Nanobody variants against a bacterial DUF520 family protein

Target, a bacterial DUF520 family protein (possibly one domain of it): MPTFDIVSKYDIQEVENSVNMVTRDITNRYDFRGSDTTITFNKKEGSIKIESDSDMRISAVRDMLEKRAIGRSVALKTFKFNDIEKGSGMTVRQKVELQEGISKENAKKVNKMIKDREKNR

Starting nanobody, numbered sequentially rather than by an antibody scheme: QVQLQESGGGLVQSGGSLRLSCAASRNIFSFIIMGWYRQAPGNQRELVASIADTGSTYYVDSVKGRFTISRDIAENTVYLQMNSLNPEDTAVYYCKGQILERAVQYKYWGKGTQVTVSS

Computed backbone of the complex, before any changes:
């Protein structure tokens, strides 16, 4: 089996840690009082769901997620923020798809493979 | 299994006081937030007060200065002290607790306790 993949998978545990930290931020912020705002990570689907009562609060949760993710070395390109959609009743929601990319480690391996192929010509 | 049990409801005259208790089957610090909600007949269930695991409290405007949420860590109990009660406070009061586990929030409700405030 190959020893590495060209496509880097995001660190599931660090995304989970980031979402947990955002949930705690929401529960402790006075400006979210009574808003019924939640953020949930679906590990099997590879997505995050943000639900709230306003676009303004959705944007605030996005900002918190990005800040917490940076602090945990999760690249912001990991997150694809879809359009904000209407939920049931007066709620709004935003689905965040988690994307894979090429890591520095895998990029180094690819470069080495190319150099090795040039030598063996 | 997580269980929440309310007590302390009853009939009280306007201007009176009651203290509600919510006994948890677990250490109350395992809940990221606990709170009291109430529902009058024909109305939606509404938040009254909450307390986060950090100790941070929140009250809806209609109860500020009259109600106080608190906790007793040793007894695994959250309280709602209700003073200066009026007939509009009449409702079933529910305890709610939320546990955060692996980026999923789990919500637990008690069965409720009736508070009736007579004129």
């Amino acid at each position: 089996m190959p020893t590495f993949d060209i496509v880097s998978k995001y660190d599931i545990q660090e995304v989970e840690n980031s979402v947990n930290m955002v949930t705690r931020d929401i529960t402790n912020r006075y400006d979210f009082r009574g808003s019924d705002t939640t953020i949930t990570f679906n590990k099997k689907e590879g997505s995050i769901k943000i639900e709230s009562d306003s676009d303004m609060r959705i944007s605030a949760v996005r900002d918190m997620l990005e800040k917490r993710a940076i602090g945990r070395s999760v690249a912001l390109k990991t997150f694809k923020f879809n359009d904000i959609e209407k939920g049931s009743g007066m709620t709004v929601r935003q689905k965040v798809e988690l994307q894979e990319g090429i890591s520095k480690e895998n990029a180094k391996k690819v470069n080495k493979m190319i150099k090795d192929r040039e030598k063996n010509r | 299994q997580v269980q929440l049990q309310e007590s302390g409801g009853g009939l009280v005259q306007s201007g009176g006081s009651l203290r509600l208790s919510c006994a948890a089957s677990r250490n109350i610090f395992s809940f990221i937030i606990m709170g009291w909600y109430r529902q009058a007949p024909g109305n939606q269930r509404e938040l009254v007060a909450s307390i986060a695991d950090t100790g941070s409290t929140y009250y809806v405007d209609s109860v500020k200065g009259r109600f106080t949420i608190s906790r007793d860590i040793a007894e695994n109990t959250v309280y709602l002290q209700m003073n200066s009660l009026n007939p509009e406070d009449t409702a079933v009061y529910y305890c709610k607790g939320q546990i955060l586990e692996r980026a999923v929030q789990y919500k637990y409700w008690g069965k409720g306790t009736q508070v009736t405030v007579s004129s």

All structures and binding effects were computed, not measured.

1. The swap Tyr58→Lys replaced a CDR2 ring that lay against the target's Tyr30 and Arg33. In this mutant, predicted target binding was greatly diminished. No reliable complex emerged, so its contacts were unknown. Lysine probably suited the site poorly because it brought a positive charge close to that of Arg33.

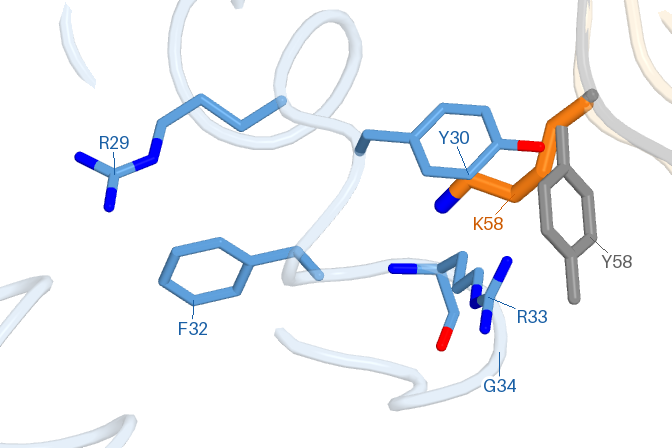
Tyr58→Lys laid onto the earlier pose near target Tyr30 and Arg33, with the old side chain gray, the new one orange and target residues blue. Dashes in these pictures mark polar contacts in a single prediction; a bond that most other predictions lack is treated as absent in the text.

2. Ser56→Leu and Thr57→Asn in CDR2 came with Val104→Pro in CDR3. The old residues only grazed the target's Asn28, Tyr30 and Phe41, respectively. The predicted change in binding was a large decrease, and the variant could not be placed with confidence. Proline may have distorted the backbone beside the nanobody's Ala103, which hydrogen-bonded to target Phe41, though no swap was tested alone.

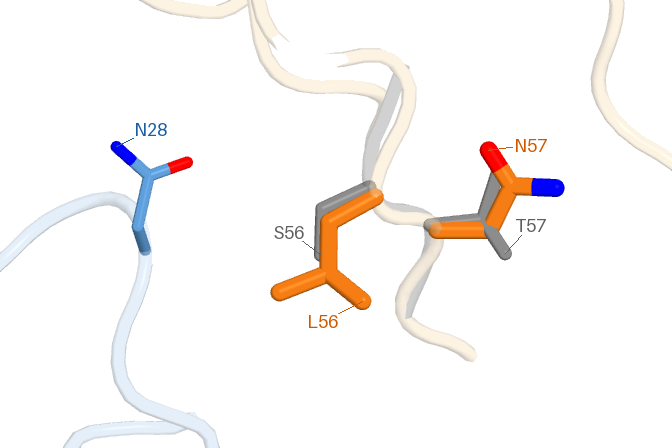
Ser56→Leu and Thr57→Asn laid onto the earlier pose, with target Asn28.

3. This variant combined Thr54→Gln, Tyr58→Phe and Leu100→Phe. Thr54 had brushed the target's Asn28, Tyr58 had rested on its Tyr30 and Arg33, and Leu100 in CDR3 had covered its helical Asn20 and Thr23. The variant was predicted to be a much weaker binder than the starting design, with no dependable binding mode. A rigid ring at 100 may have crowded the helix, but the other swaps could also have contributed.

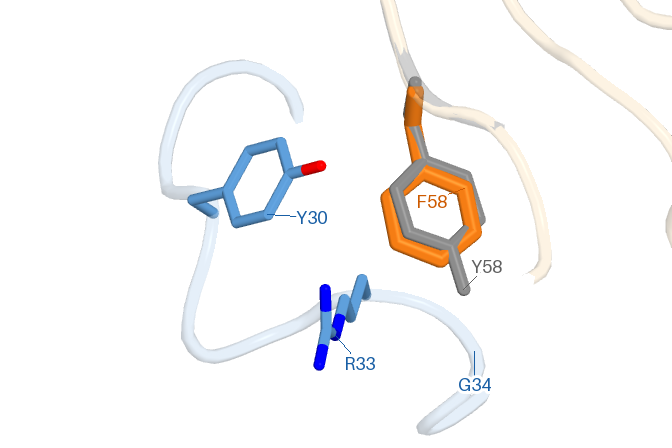
Tyr58→Phe laid onto the earlier pose, with target Tyr30, Arg33 and Gly34.

4. Ala52→Met lengthened a CDR2 residue that just reached target Asn28, while Gln105→Ile changed a CDR3 residue lying against target Thr23 and Thr38. The binder with both was predicted to underperform the starting design badly, and its placement was uncertain. Methionine may have been too bulky, or branched, nonpolar isoleucine may have been a poor fit between the two threonines.

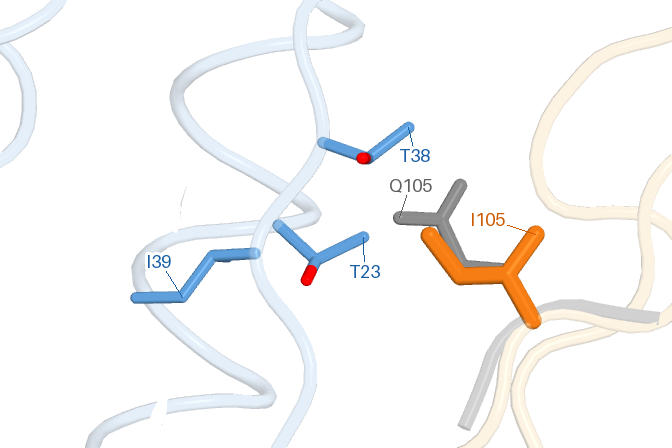
Gln105→Ile laid onto the earlier pose, with target Thr23, Thr38 and Ile39.

5. Asp53→Glu and Tyr59→Phe were both in CDR2. Asp53 had formed a salt bridge with target Arg24, and Tyr59 had lightly touched target Tyr30. Predicted binding was enhanced, and this became the best design so far. Glu53 kept the salt bridge and Phe59 kept the light contact. Glutamate's extra methylene may have let it reach the arginine more comfortably, although the two swaps were not separated.

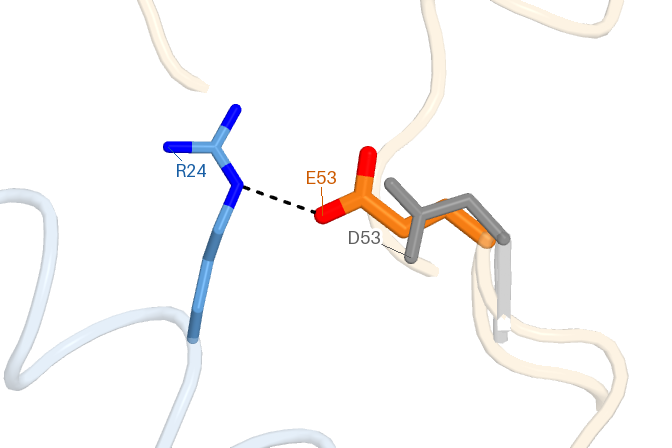
Asp53→Glu, with target Arg24.

6. Phe29→Ser, Tyr58→Phe and Val104→Thr were made together. Phe29 in CDR1 had no stable target contact, Tyr58 lay on target Tyr30 and Arg33, and Val104 now rested on target Thr40. The computed effect on binding was a decrease. Ser29 stayed clear of the target and Phe58 kept both partners, but Thr104 lost its contact and the nanobody's Gln105 left target Thr38. A looser fit of CDR3 along the target's strand was one plausible cause.

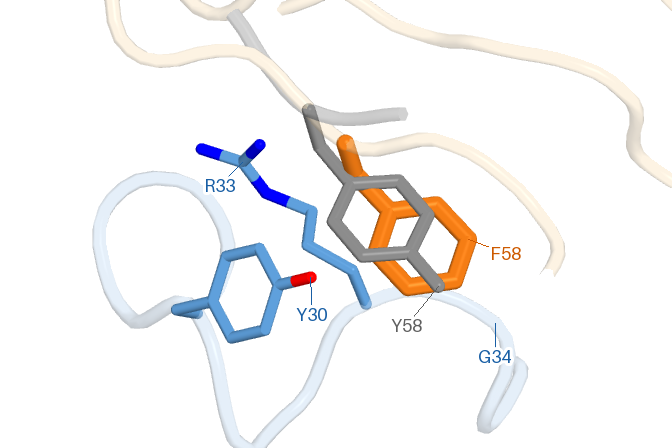
Tyr58→Phe, with target Tyr30, Arg33 and Gly34.

7. Phe29→Ser, at a position without lasting target contact, was paired with Glu53→Asp, which shortened the acid bridging to target Arg24. The variant was modelled as a weaker binder than the best design so far. Asp53 still made the bridge and Ser29 made no steady contact, so the contacts did not explain the drop. It fitted a preference for glutamate, but Phe29 might also have supported the shape of CDR1.

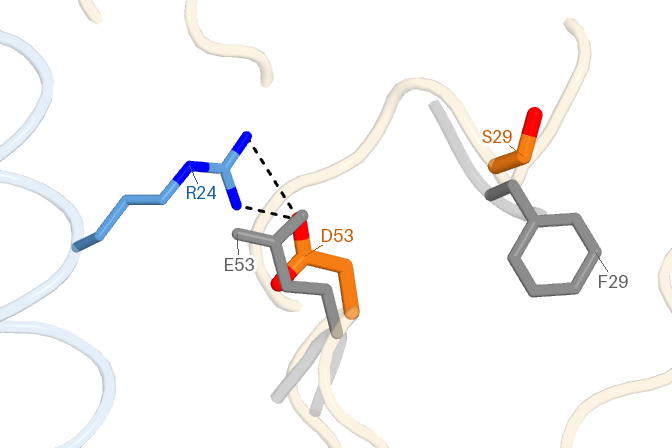
Glu53→Asp and Phe29→Ser, with target Arg24.

8. Ala52→Asn was made alone, where alanine had only skimmed the target's Thr27, Asn28 and Arg33. This binder was predicted to outbind the best design so far and took its place. Asn52 hydrogen-bonded to target Asn28, and Glu53 settled against target Arg24. The nanobody's Thr54 gave up its own hydrogen bond to Asn28, and its Ile33 lost contact with target Arg33. A compact amide apparently suited this polar part of the helix well enough to outweigh those losses.

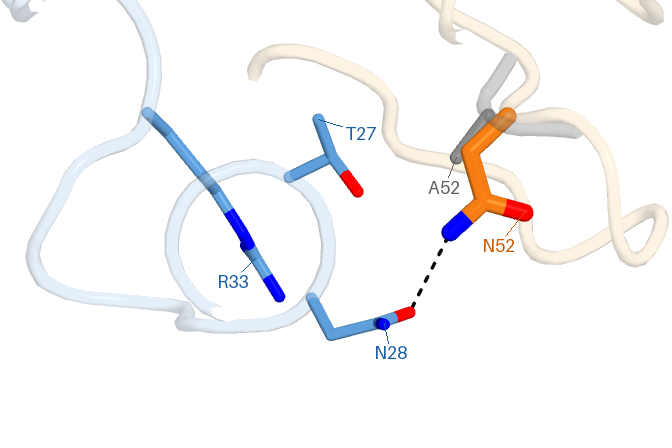
Ala52→Asn, with target Thr27, Asn28 and Arg33.

9. Ile33→Tyr enlarged a CDR1 residue resting on target Thr27, and Asn52→Leu replaced the amide bonded to target Asn28. Predicted target binding was sharply diminished, and no trustworthy complex was obtained. Leucine could not supply the side-chain hydrogen bond, and tyrosine may have been too large for the space over Thr27.

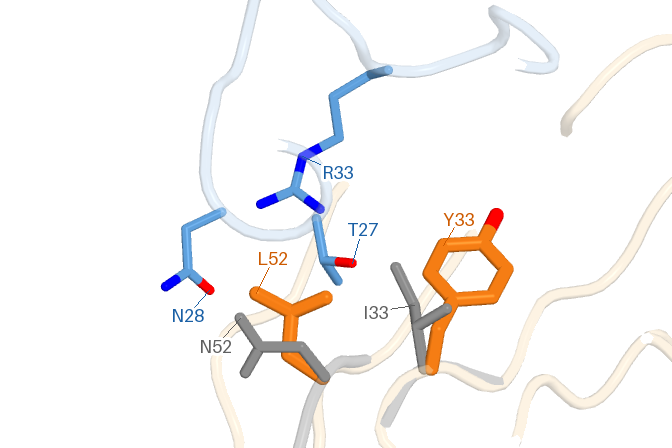
Asn52→Leu and Ile33→Tyr, with target Thr27, Asn28 and Arg33.

10. Arg102→Lys altered a CDR3 residue that lay against target Glu16 and near the like charge of target Lys43. The prediction showed essentially no change in binding, and Arg102 was retained. Lys102 still touched Glu16 and was no longer close to Lys43, but the nanobody's Gln105 lost hydrogen bonds to target Thr23 and the backbone of target Ile39. Reduced repulsion may have offset the lost bonds.

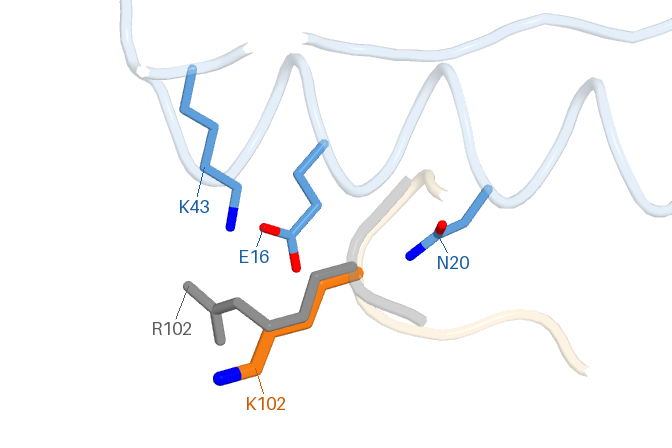
Arg102→Lys, with target Glu16, Asn20 and Lys43.

11. Ile32→Leu, Tyr58→Ser and Gln98→Asn spanned all three CDRs. Ile32 had touched target Thr27, Tyr58 had leaned on target Arg33, and Gln98 had no steady partner. The variant was predicted to be a stronger binder and became the best design so far. Leu32 spread across the target's Thr23, Arg24 and Thr27, Ser58 met its Tyr30 and Arg33, and Asn98 still had no partner. Target Arg33 gained a hydrogen bond from the Phe59 backbone and a salt bridge with framework Asp61, while Gln105 lost its hydrogen bonds to target Thr23 and Ile39 and its contact with target Thr38. Leucine may have covered the helix better and the smaller serine may have let CDR2 draw closer, but neither was tested alone.

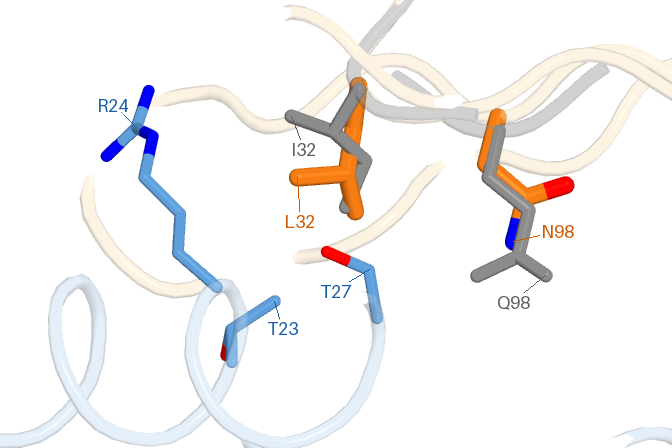
Ile32→Leu and Gln98→Asn, with target Thr23, Arg24 and Thr27.

12. Thr54→Met changed a residue at the fringe of target Asn28, and Lys96→Glu reversed a CDR3 charge paired with target Asp36. The binder with these swaps was predicted to fall far short of the best design so far. It adopted a different pose, with Glu96 against target Met56 and Met54 making no stable contact. Repulsion between Glu96 and Asp36 probably disfavored the original arrangement.

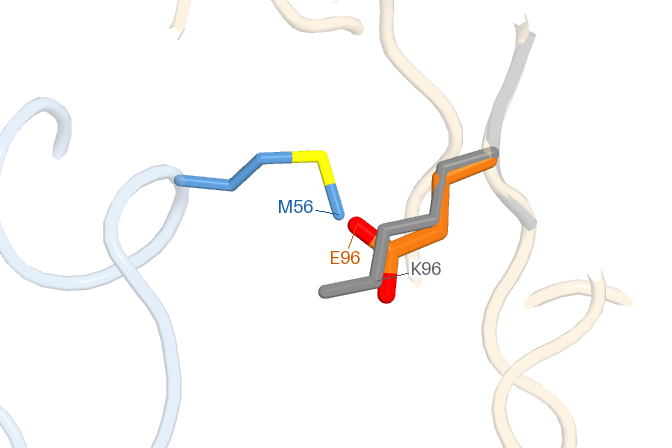
Lys96→Glu, with the old binder laid onto the new pose beside target Met56.

13. Ile33→Asn and Gln105→Asn replaced residues lying on target Thr27 and Thr23, respectively. Modelled binding was greatly diminished, and the complex was too uncertain to inspect. Asparagine offered less nonpolar surface than isoleucine and less reach than glutamine, so either contact with the helix may have suffered.

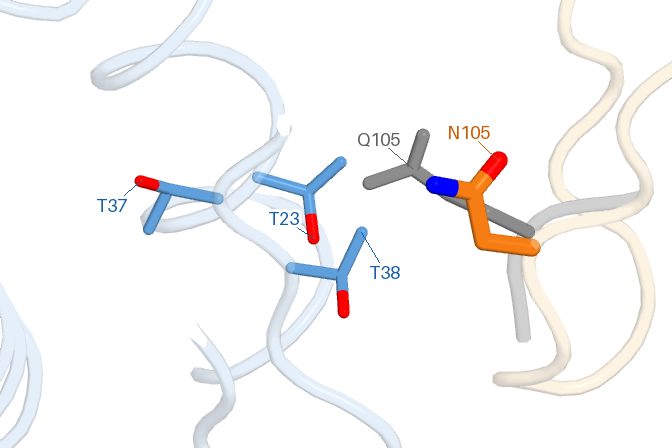
Gln105→Asn laid onto the earlier pose, with target Thr23, Thr37 and Thr38.

14. This variant carried Ile33→Val, Phe59→Gly and Lys107→Arg. Ile33 had touched target Thr27, the Phe59 backbone had hydrogen-bonded to target Tyr30 and Arg33, and Lys107 in CDR3 had paired with target Asp36. The predicted result was a large decrease in binding. Arg107 kept the salt bridge, but Val33 lost its contact and Gly59 only grazed Arg33. Leu32 also left target Thr23, and Asn52 lost a hydrogen bond to the target's Thr27 backbone. The shorter valine and flexible glycine seemed likelier causes than the arginine.

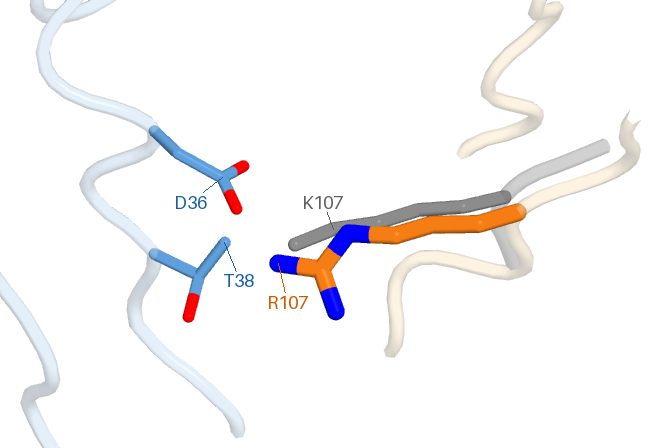
Lys107→Arg, with target Asp36 and Thr38.

15. Ala103→Trp was made alone. This CDR3 alanine had nestled among the target's Glu16, Val19 and Phe41, its backbone hydrogen-bonding to target Asn20 and the Phe41 backbone. The variant was computed to be a far weaker binder than the best design so far and found no convincing placement. Tryptophan probably could not fit between helix and strand without pulling those bonds apart.

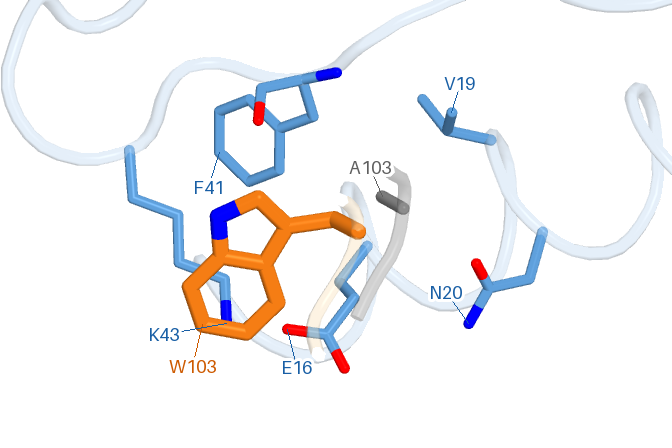
Ala103→Trp laid onto the earlier pose, with target Glu16, Val19, Asn20 and Phe41.

16. Leu32→Tyr, Ile33→Leu and Phe59→Ile were combined. Leu32 had covered target Thr23, Arg24 and Thr27, Ile33 had touched Thr27, and the Phe59 backbone had bonded to target Tyr30 and Arg33. This binder was predicted to underperform the best design so far by a wide margin. Tyr32 lost Arg24, Leu33 kept Thr27, and Ile59 bonded only to Arg33. Asn52 traded its bond to the Thr27 backbone for one to that side chain, and Gln105 regained its bond to the target's Ile39 backbone. These modest shifts did not clearly explain so large a drop.

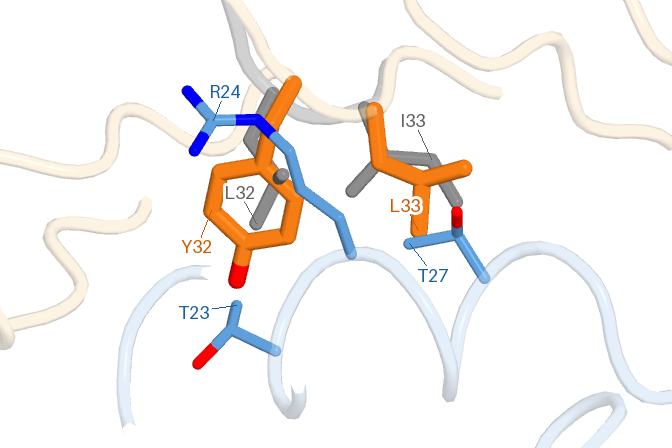
Leu32→Tyr and Ile33→Leu, with target Thr23, Arg24 and Thr27.

17. Ser56→Arg, Phe59→Gly and Lys96→Thr affected, in turn, a faint contact with target Asn28, backbone bonds to target Tyr30 and Arg33, and a salt bridge with target Asp36. Predicted binding was heavily diminished, with no reliable model of the complex. Threonine could not pair with the acid as lysine had, and glycine may have loosened CDR2, but the share of each swap was unknown.

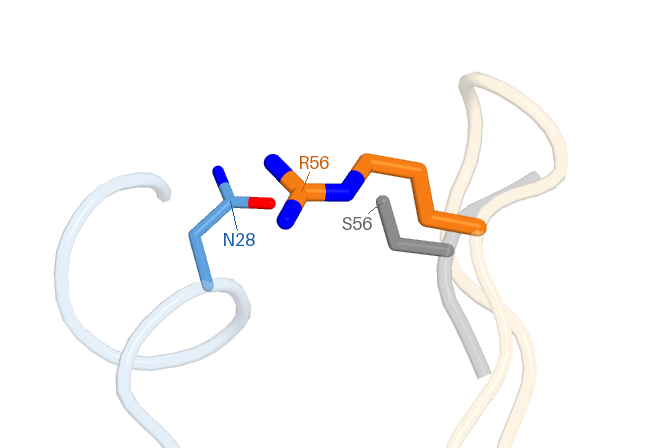
Ser56→Arg laid onto the earlier pose, with target Asn28.

18. Lys107→Tyr alone replaced one of two nanobody lysines bridging to target Asp36. The computed change in binding was a steep decrease, and the variant's position on the target was unresolved. A neutral, bulky ring could not make the salt bridge, and Lys96 apparently could not compensate.

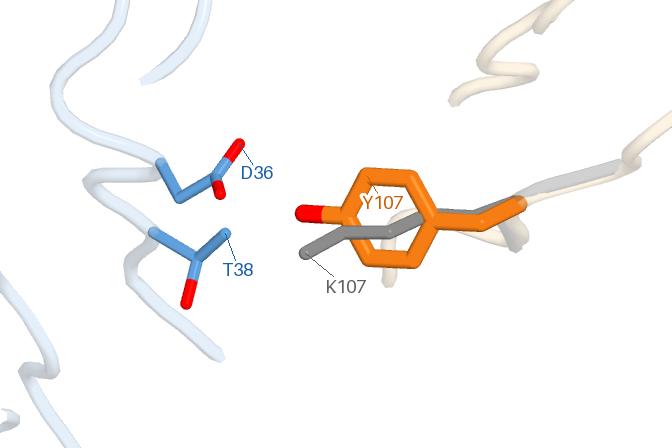
Lys107→Tyr laid onto the earlier pose, with target Asp36 and Thr38.

19. Ser58→Ala removed a hydroxyl beside target Tyr30 and Arg33, and Ala103→Met enlarged the residue tucked among target Glu16, Val19 and Phe41. The variant was predicted to bind far more weakly than the best design so far and gave no credible complex. Crowding at 103 was the likelier cause, as with tryptophan, though the lost hydroxyl might also have mattered.

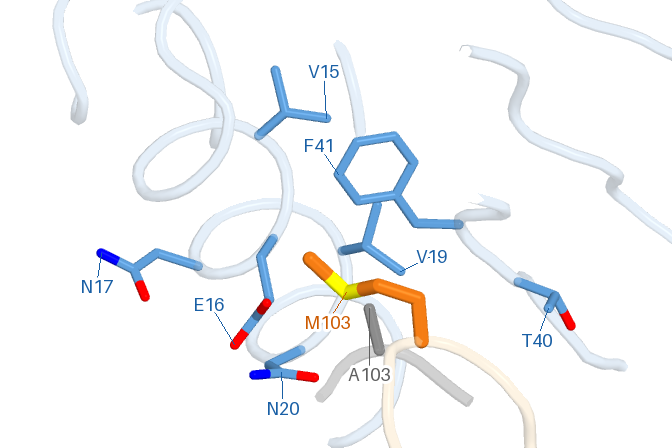
Ala103→Met laid onto the earlier pose, with target Glu16, Val19, Asn20 and Phe41.

The best design overall was variant 11, carrying Ile32→Leu, Ala52→Asn, Asp53→Glu, Tyr58→Ser, Tyr59→Phe and Gln98→Asn. It was predicted to bind far better than the starting nanobody, with a confidently modelled interface.

Final sequence: QVQLQESGGGLVQSGGSLRLSCAASRNIFSFLIMGWYRQAPGNQRELVASINETGSTSFVDSVKGRFTISRDIAENTVYLQMNSLNPEDTAVYYCKGNILERAVQYKYWGKGTQVTVSS

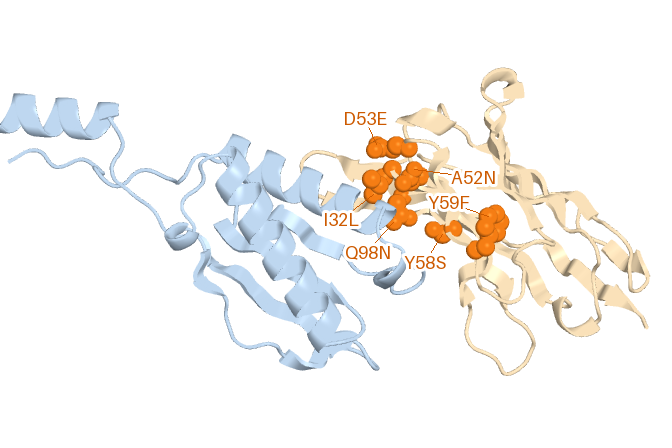
The final complex, with the target pale blue, the nanobody pale orange and side chains that differ from the start as orange spheres.

Along the target's helix, the predictions favored medium-sized aliphatic residues: nanobody Leu32 and Ile33 over target Thr27, and Leu100 over target Asn20 and Thr23. They also favored an acid at 53, probably glutamate, for target Arg24, and Asn52 for hydrogen bonds to target Thr27 and Asn28. Of these, only Asn52 was shown to help by a single swap.

Around target Tyr30 and Arg33, the favored design used a small Ser58 and the backbone of Phe59, with framework Leu47 and Asp61 also meeting the arginine. Target Asp36 favored positive partners at nanobody positions 96 and 107. Between helix and strand, the predictions favored a tiny Ala103 with its backbone bonds intact, flanked by Val104 and Gln105 and by arginine or lysine at 102.

The clearest things to avoid, each predicted to be very costly alone, were a bulky ring at 103, lysine at 58 and tyrosine in place of Lys107. Variants that removed the positive charge at 96, put glycine at 59 or replaced Ile33 also fared badly, though always alongside other swaps.